The target was a DUF6894 domain-containing protein.

Target sequence: MQSLLSTLHDAAMSADAWPKALQRLMDEAGVAGAALIVTNKTTGTVDEAVFCGLSAEFKSRYVETYAALDPYSPMLGARWSMLSTCLPEALLRRSEWYNEFVLSCGVRDILGARLTDTAGHSVVLGIHQRIGRHFSQDVEPLIATITEPLRHAARCHLDRLNGGQPIGDPQTTKPADGGHFFFHIENGTNYPDECGSILLSPGHAAERGLTIARELARDGGWSGFSVVVTDDRGRTITRVPIES

Starting nanobody sequence: EVQLVESGGGVVQPGGSLRLSCAASGFSSSRDFLYWYRQAAGIERELIASIVSVGILFYVDSVKGRFTISRDNSENTMYLQMNSLRAEDTGLYYCARHVLLDSPNPFFPTEATEYWGQGTLVTVSS

Predicted structure:
Amino acid sequence: MQSLLSTLHDAAMSADAWPKALQRLMDEAGVAGAALIVTNKTTGTVDEAVFCGLSAEFKSRYVETYAALDPYSPMLGARWSMLSTCLPEALLRRSEWYNEFVLSCGVRDILGARLTDTAGHSVVLGIHQRIGRHFSQDVEPLIATITEPLRHAARCHLDRLNGGQPIGDPQTTKPADGGHFFFHIENGTNYPDECGSILLSPGHAAERGLTIARELARDGGWSGFSVVVTDDRGRTITRVPIES
Amino acid sequence: EVQLVESGGGVVQPGGSLRLSCAASGFSSSRDFLYWYRQAAGIERELIASIVSVGILFYVDSVKGRFTISRDNSENTMYLQMNSLRAEDTGLYYCARHVLLDSPNPFFPTEATEYWGQGTLVTVSS
Repeated sequence: MQSLLSTLHDAAMSADAWPKALQRLMDEAGVAGAALIVTNKTTGTVDEAVFCGLSAEFKSRYVETYAALDPYSPMLGARWSMLSTCLPEALLRRSEWYNEFVLSCGVRDILGARLTDTAGHSVVLGIHQRIGRHFSQDVEPLIATITEPLRHAARCHLDRLNGGQPIGDPQTTKPADGGHFFFHIENGTNYPDECGSILLSPGHAAERGLTIARELARDGGWSGFSVVVTDDRGRTITRVPIES
Repeated sequence: EVQLVESGGGVVQPGGSLRLSCAASGFSSSRDFLYWYRQAAGIERELIASIVSVGILFYVDSVKGRFTISRDNSENTMYLQMNSLRAEDTGLYYCARHVLLDSPNPFFPTEATEYWGQGTLVTVSS
């Protein structure tokens, strides 16, 4: 668990860290593959796809052909949904996407969620279970632990794609005490927040830091760490211990 | 309670056309699959067409090019335009919705429920 959370924090800092994060997720979940898909809502096309545990051919076939036929990913919400629950069996059995693509890669079921959804982009993540296997009962507590770290990493990823413009932060005319704030996770070994967030005030940043610390404490695996909230000059706004 | 009501069935000659409607009430979800099934005498119910909120369409081969599924902008009513009808298109036509619902338990994944209409009869007879 610690190494998975650490790799998700690294993915928040750099897109190059996503493959390692996905591999750790696959290992913890006991699944055959994982994928992160970034879709451009203006063009309807895939801007980026990171696949792990699945062949490079699978990735290229998805991007070039099967993304347009995918009935599952557009239906994903913030909560995790199994493919076998989301789509009626009759539709799956007739789907070119399912029969000529998903099954041909040795995958029968997918557990996925929409990690973030902005006006311009959508990010989904799915874990892929092999034919003849089911998702473990341990997947639920795992998902509970990692969902918010995943969402944070996805938001940071989109911010980098958009030239660093934060998601959901429109061109503002009136941020009086607003600024760019950073939410670092620290315990002697530091995991800096490279993306940051535009917030209305230092008070809003402190409240967000407290919320993050409470969520990480509830999810587990961060005992002994703190959330350190800074402004864009590195001045500490607050430090919140992550306590279970 | 969700209710689906089909209409537009009737008797038509081969080569003719019909338009089926499916009106939904008691429903406000944005995440659903809408589809038509048909059931001929002595045959199991068959999925023939589907539409999703993002416009992905499915048609079974026997109706491709002849049938068109559509939905209105309010998403309260789904249609099936049936052209070039054949005797083998005779049957009871059902509309259905496969609706995605979030569980109240935050650790459980999204669940699904299916809703069905009562059916409308289409008879293609010379």

None of these binders was made or assayed, and all structures and binding effects are predictions.

## Round 1: N105W and E111N

The CDR3 edits N105W and E111N were a predicted loss for binding. The backbone of binder Asn105 had hydrogen-bonded to target Arg79, while Glu111 only grazed target Thr85. The variant could not be placed reliably, so neither edit could be singled out, and the starting design remained the parent sequence.

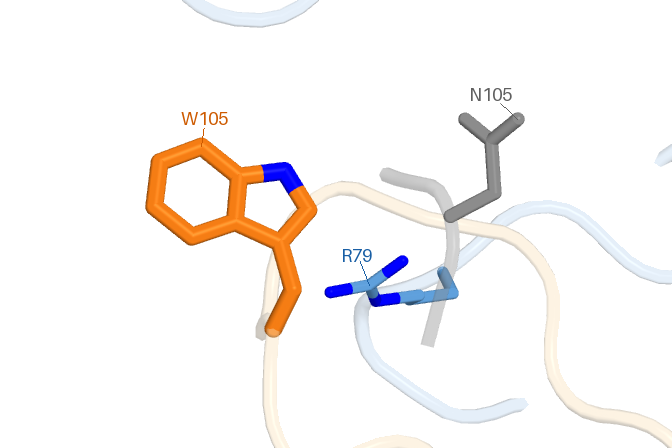
N105W beside target Arg79, overlaid on the earlier pose, with the old side chain gray, the new one orange and the target blue. Throughout, dashed lines are the polar contacts of just the one model drawn; the discussion ignores those that don't recur across predictions.

## Round 2: T110Q

T110Q, in CDR3, left the binder's predicted hold looser than that of the parent sequence. Thr110 had paired its backbone with that of target Trp80, and both hydrogen-bonded to and rested against target Ser81. No dependable pose emerged with glutamine, which may have been too long for this close approach. Threonine stayed.

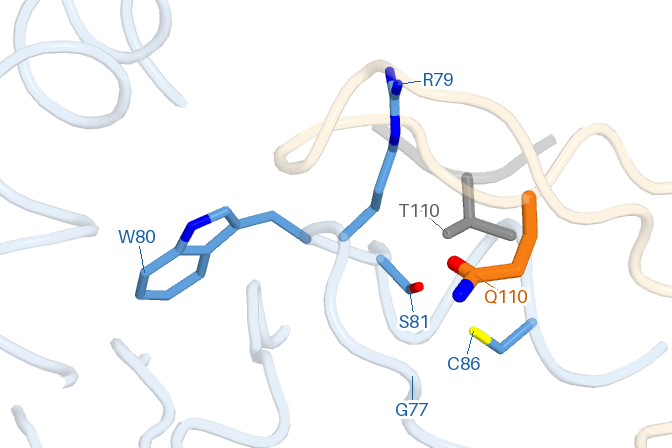
T110Q overlaid on the earlier pose, near target Arg79, Trp80 and Ser81.

## Round 3: H98S

For H98S, also in CDR3, the model expected binding to fall sharply. His98 had hydrogen-bonded to the backbone of target Thr85 and Cys86 and lain against target Pro88. The variant's placement was uncertain, but serine was probably too short to reach those partners. The edit was dropped.

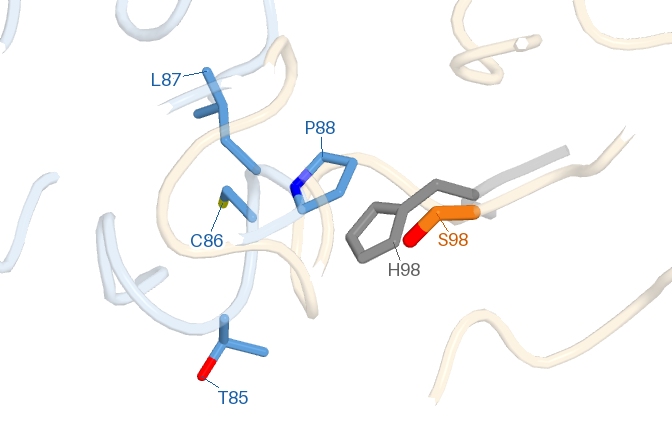
H98S overlaid on the earlier pose, with target Thr85, Cys86, Leu87 and Pro88.

## Round 4: F107Y and P109N

With F107Y and P109N in CDR3, predicted affinity came out ahead. Tyr107 kept phenylalanine's contact with target Ala144, reached Thr147 on the same helix and formed a backbone hydrogen bond with target Trp80. Pro109 had only brushed the target, whereas Asn109 lay against its Arg79, paired backbones with its Trp80 and hydrogen-bonded to its Ser81. Unlike proline, asparagine has a backbone NH and a polar side chain, which may have suited this loop.

Elsewhere, binder Val52 met target Met75, binder Leu100 traded Met75 for Thr85, and binder Asp102 left Arg79. The gain could not be assigned to either edit alone, and both entered the parent sequence.

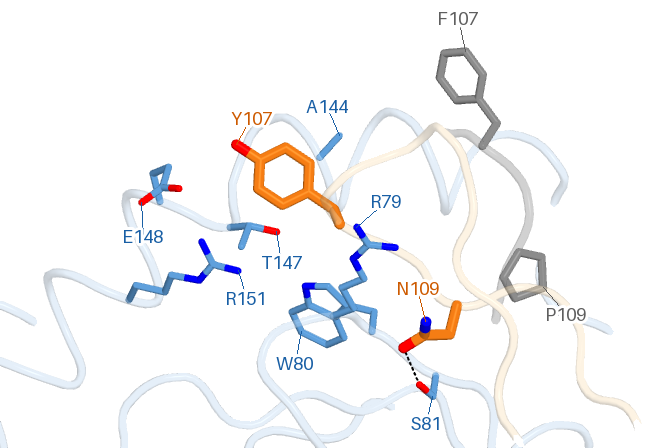
F107Y and P109N, with the old binder overlaid on the new pose, near target Arg79, Trp80, Ser81, Ala144 and Thr147.

## Round 5: D32E

D32E, in CDR1, was predicted to be binding-neutral. Both acids merely skimmed target Met75, so the longer side chain apparently found nothing useful to reach. Neighbouring Phe33 picked up a contact with target Pro71, but the edit was not kept.

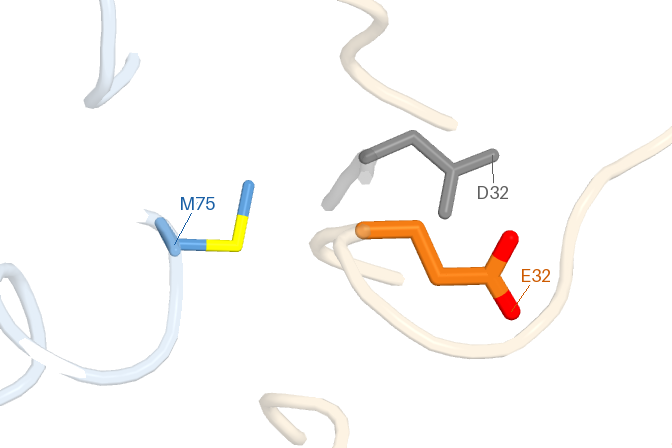
D32E beside target Met75.

## Round 6: H98Y

H98Y left the modelled hold on the target about as it was. Tyrosine preserved the hydrogen bond to the backbone of target Thr85, lost the one to Cys86, and pressed against Cys86, Leu87 and Pro88. Binder Ile56 also met target Asp70, and binder Asn105 gained a backbone bond to target Arg79. Broader packing may have offset the missing bond. The parent sequence retained histidine.

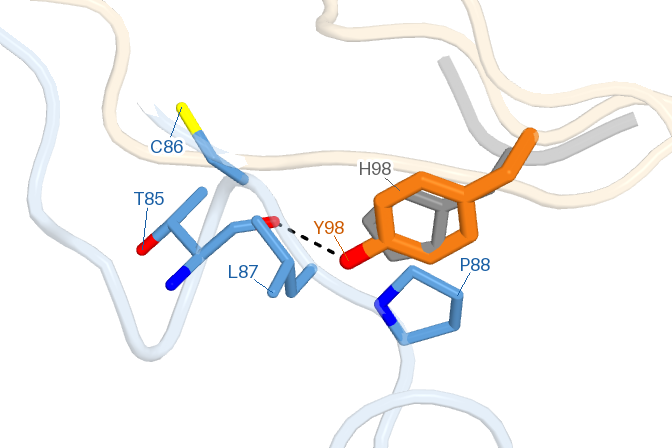
H98Y with target Thr85, Cys86, Leu87 and Pro88.

## Round 7: L100S

For L100S, in CDR3, binding was expected to fall. Leucine had covered target Thr85 and Cys86, while serine scarcely reached Cys86, suggesting that nonpolar bulk mattered against this helix. New contacts from binder Asp102, Asn105 and Phe108 to target Arg79 did not compensate, and leucine stayed.

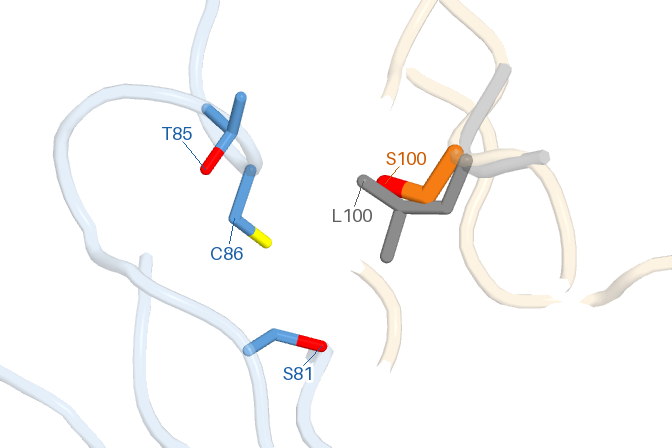
L100S with target Ser81, Thr85 and Cys86.

## Round 8: E111H and A112N

The computed affinity of the variant carrying E111H and A112N came out far behind. In the parent sequence's CDR3, Ala112 sat against target Thr85, which Glu111 hardly touched. Asparagine may have crowded a space suited to a methyl group, but without a trustworthy pose the cause remained open. Both edits were discarded.

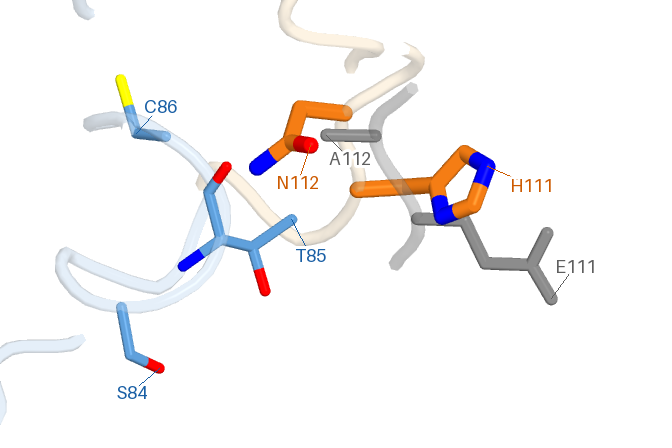
A112N and E111H overlaid on the earlier pose, near target Ser84, Thr85 and Cys86.

## Round 9: F33V

F33V, in CDR1, was a large predicted gain for binding. Phenylalanine had touched target Met75, Cys86, Leu87, Pro88 and Leu91, of which valine kept only Met75. Meanwhile binder Val52 reached target Pro71, and the backbone of binder Asn105 bonded to target Arg79. These contacts did not readily explain so large a gain, although removing a bulky ring may have let the surrounding loops settle more comfortably. Val33 joined the parent sequence.

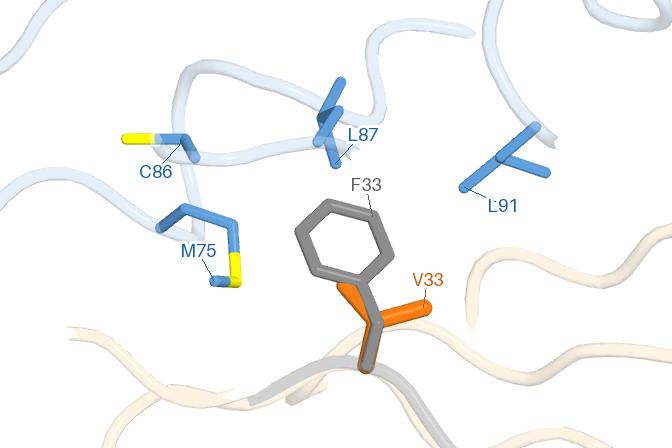
F33V, with the old binder overlaid on the new pose, near target Met75, Cys86, Leu87 and Leu91.

## Round 10: H98Y and N109P

Together, H98Y and N109P left the predicted hold looser. Tyr98 again lacked the hydrogen bond to target Cys86. Pro109 gave up the bonds to target Trp80 and Ser81 and barely reached Arg79, which formed a salt bridge with binder Asp102. The earlier neutrality of H98Y pointed toward proline as the cause, though that comparison had been made with Phe33 present. Neither edit was kept.

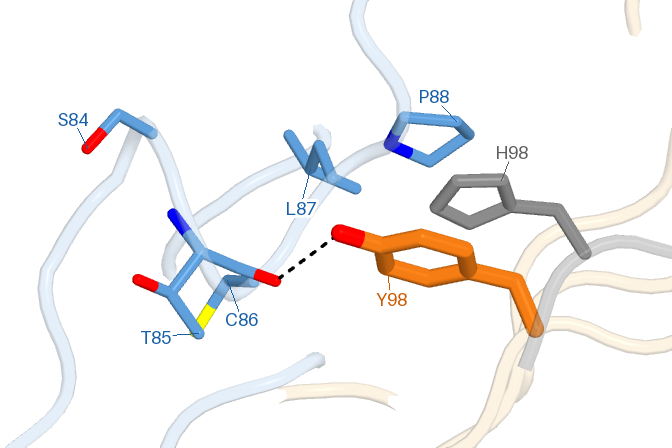
H98Y beside the target stretch from Ser84 to Pro88.

## Round 11: N105T and N109D

For N105T with N109D, the model expected binding to fall. Thr105 maintained the backbone bond to target Arg79. Asp109 kept its pairing with target Trp80 and added a salt bridge to Arg79, but lost its hydrogen bond to target Ser81, which bonded to binder Arg31 instead. The salt bridge may not have repaid the cost of stripping water from a charge, although the edits were not separated. The parent sequence stood.

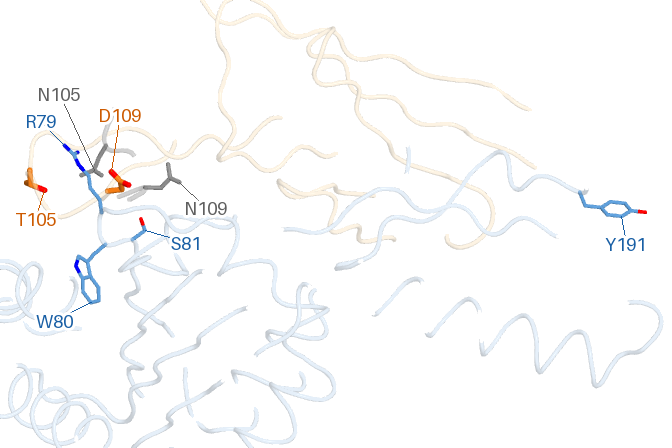
N109D and N105T with target Arg79, Trp80, Ser81 and Tyr191.

## Round 12: S103T and F108I

With the CDR3 edits S103T and F108I, predicted affinity came out about even. Binder position 103 bonded to target Arg79 through its backbone, which threonine could do equally. Ile108 kept contact with target Trp80 and Glu140 and exchanged Ile143 for Leu111, suggesting that another hydrophobic side chain could serve there. Binder Asn109 lost its bond to target Ser81 without evident net cost. The pair was not carried forward.

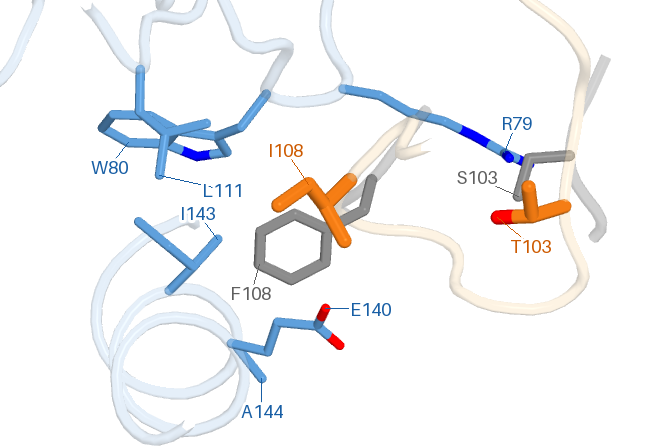
F108I and S103T with target Arg79, Trp80, Leu111, Glu140 and Ile143.

## Round 13: P106Q and N109E

P106Q with N109E was a computed loss for binding. Pro106, in CDR3, had nestled among target Ile185, Tyr191, Trp222 and Phe225, whereas glutamine left that cluster and only grazed target Arg79. Glu109 preserved asparagine's contacts. Lost hydrophobic packing was therefore the likelier cause, though the added charge could have contributed. Both edits were dropped.

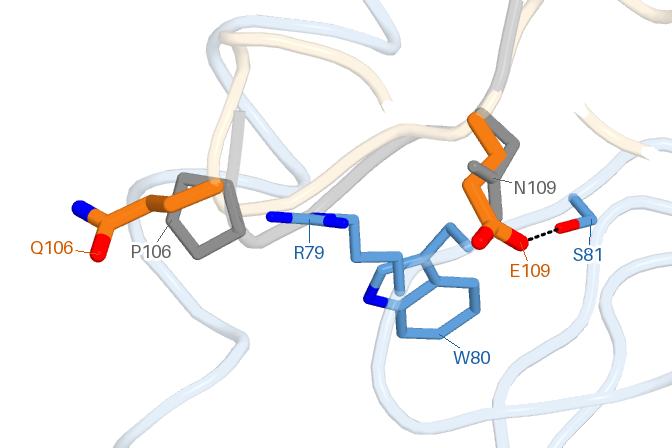
N109E and P106Q, with the old binder overlaid on the new pose, near target Arg79, Trp80 and Ser81.

## Round 14: V54S

V54S, in CDR2, loosened the binder's predicted hold. Valine and serine both lay against target Pro74, so the contacts alone did not explain the difference. Valine's methyl groups plausibly matched the nonpolar proline ring better than a hydroxyl did, and valine was retained.

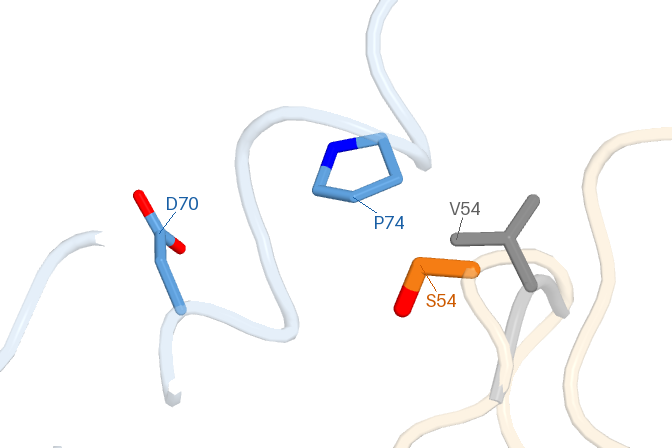
V54S with target Asp70 and Pro74.

## Round 15: S50T and A112G

For S50T in CDR2 with A112G in CDR3, binding was expected to fall steeply. Thr50 made fuller contact with target Leu91 than serine had, while binder position 112 stayed at the fringe of target Thr85. However, binder Val52 parted from target Pro71, and binder Leu100 from Thr85. Either threonine's added bulk or glycine's flexibility could have disturbed these neighbours. Neither edit was adopted.

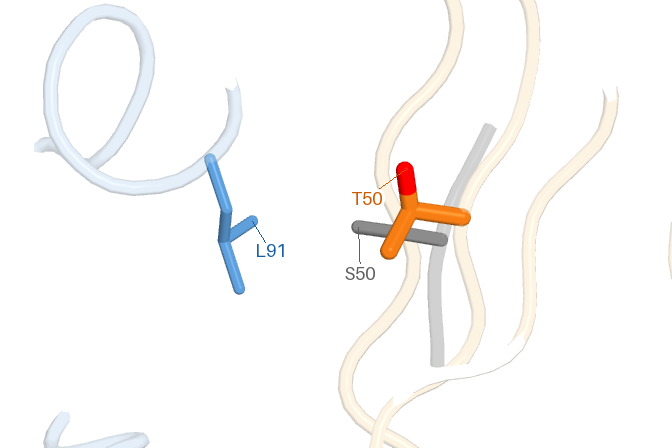
S50T beside target Leu91.

## Round 16: N109S

The predicted affinity of the N109S variant came out behind that of the parent sequence. Serine kept the backbone pairing with target Trp80 but lost both the packing against Arg79 and the hydrogen bond to Ser81. A new salt bridge from binder Asp102 to target Arg79 did not make up the difference. This lone edit suggested that asparagine's side chain mattered beyond its backbone, and Asn109 stayed.

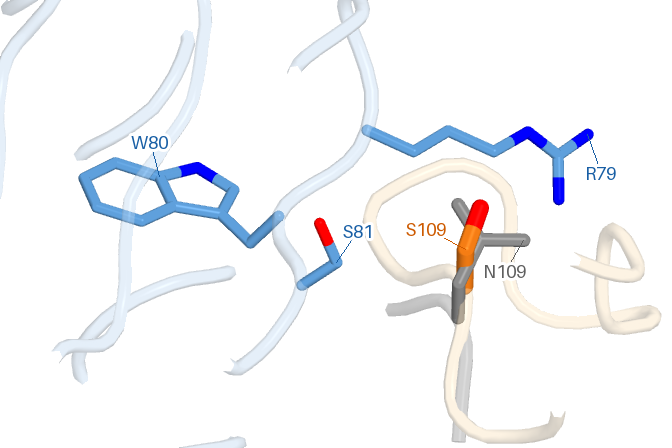
N109S with target Arg79, Trp80 and Ser81.

## The resulting design

The best design carried F33V, F107Y and P109N. It was predicted to bind far better than the starting nanobody, with moderate confidence in the modelled interface.

Final sequence: EVQLVESGGGVVQPGGSLRLSCAASGFSSSRDVLYWYRQAAGIERELIASIVSVGILFYVDSVKGRFTISRDNSENTMYLQMNSLRAEDTGLYYCARHVLLDSPNPYFNTEATEYWGQGTLVTVSS

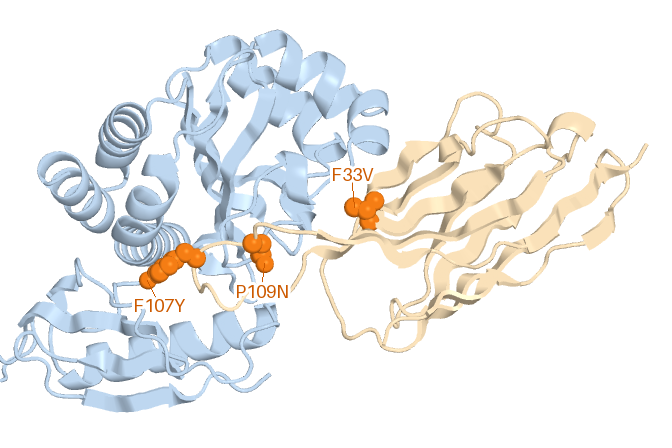
The whole final complex, with the target pale blue, the binder pale orange and the side chains that differ from the start as orange spheres.

The predictions favored a CDR3 that followed the target's Arg79 to Ser81 loop, using backbone hydrogen bonds from binder positions 103, 105, 107 and 109. Asparagine was preferred at 109, alongside the tyrosine introduced with it at 107. Nonpolar residues accompanied these bonds: Pro106 in the target's aromatic cluster, and phenylalanine or isoleucine at 108. Against target Thr85 to Pro88, the model favored leucine at binder position 100 and a hydrogen-bonding ring such as histidine at 98. Near target Pro74 and Met75, it favored compact, nonpolar valines at binder positions 54 and 33.

The predictions argued against serine at binder positions 54, 98, 100 or 109, phenylalanine at 33 and glutamine at 110. Replacing Pro106 or Ala112 also looked risky, though each was changed only alongside another edit. Extra salt bridges to target Arg79 never accompanied a predicted gain, and the model preferred designs that preserved the close fit along that loop.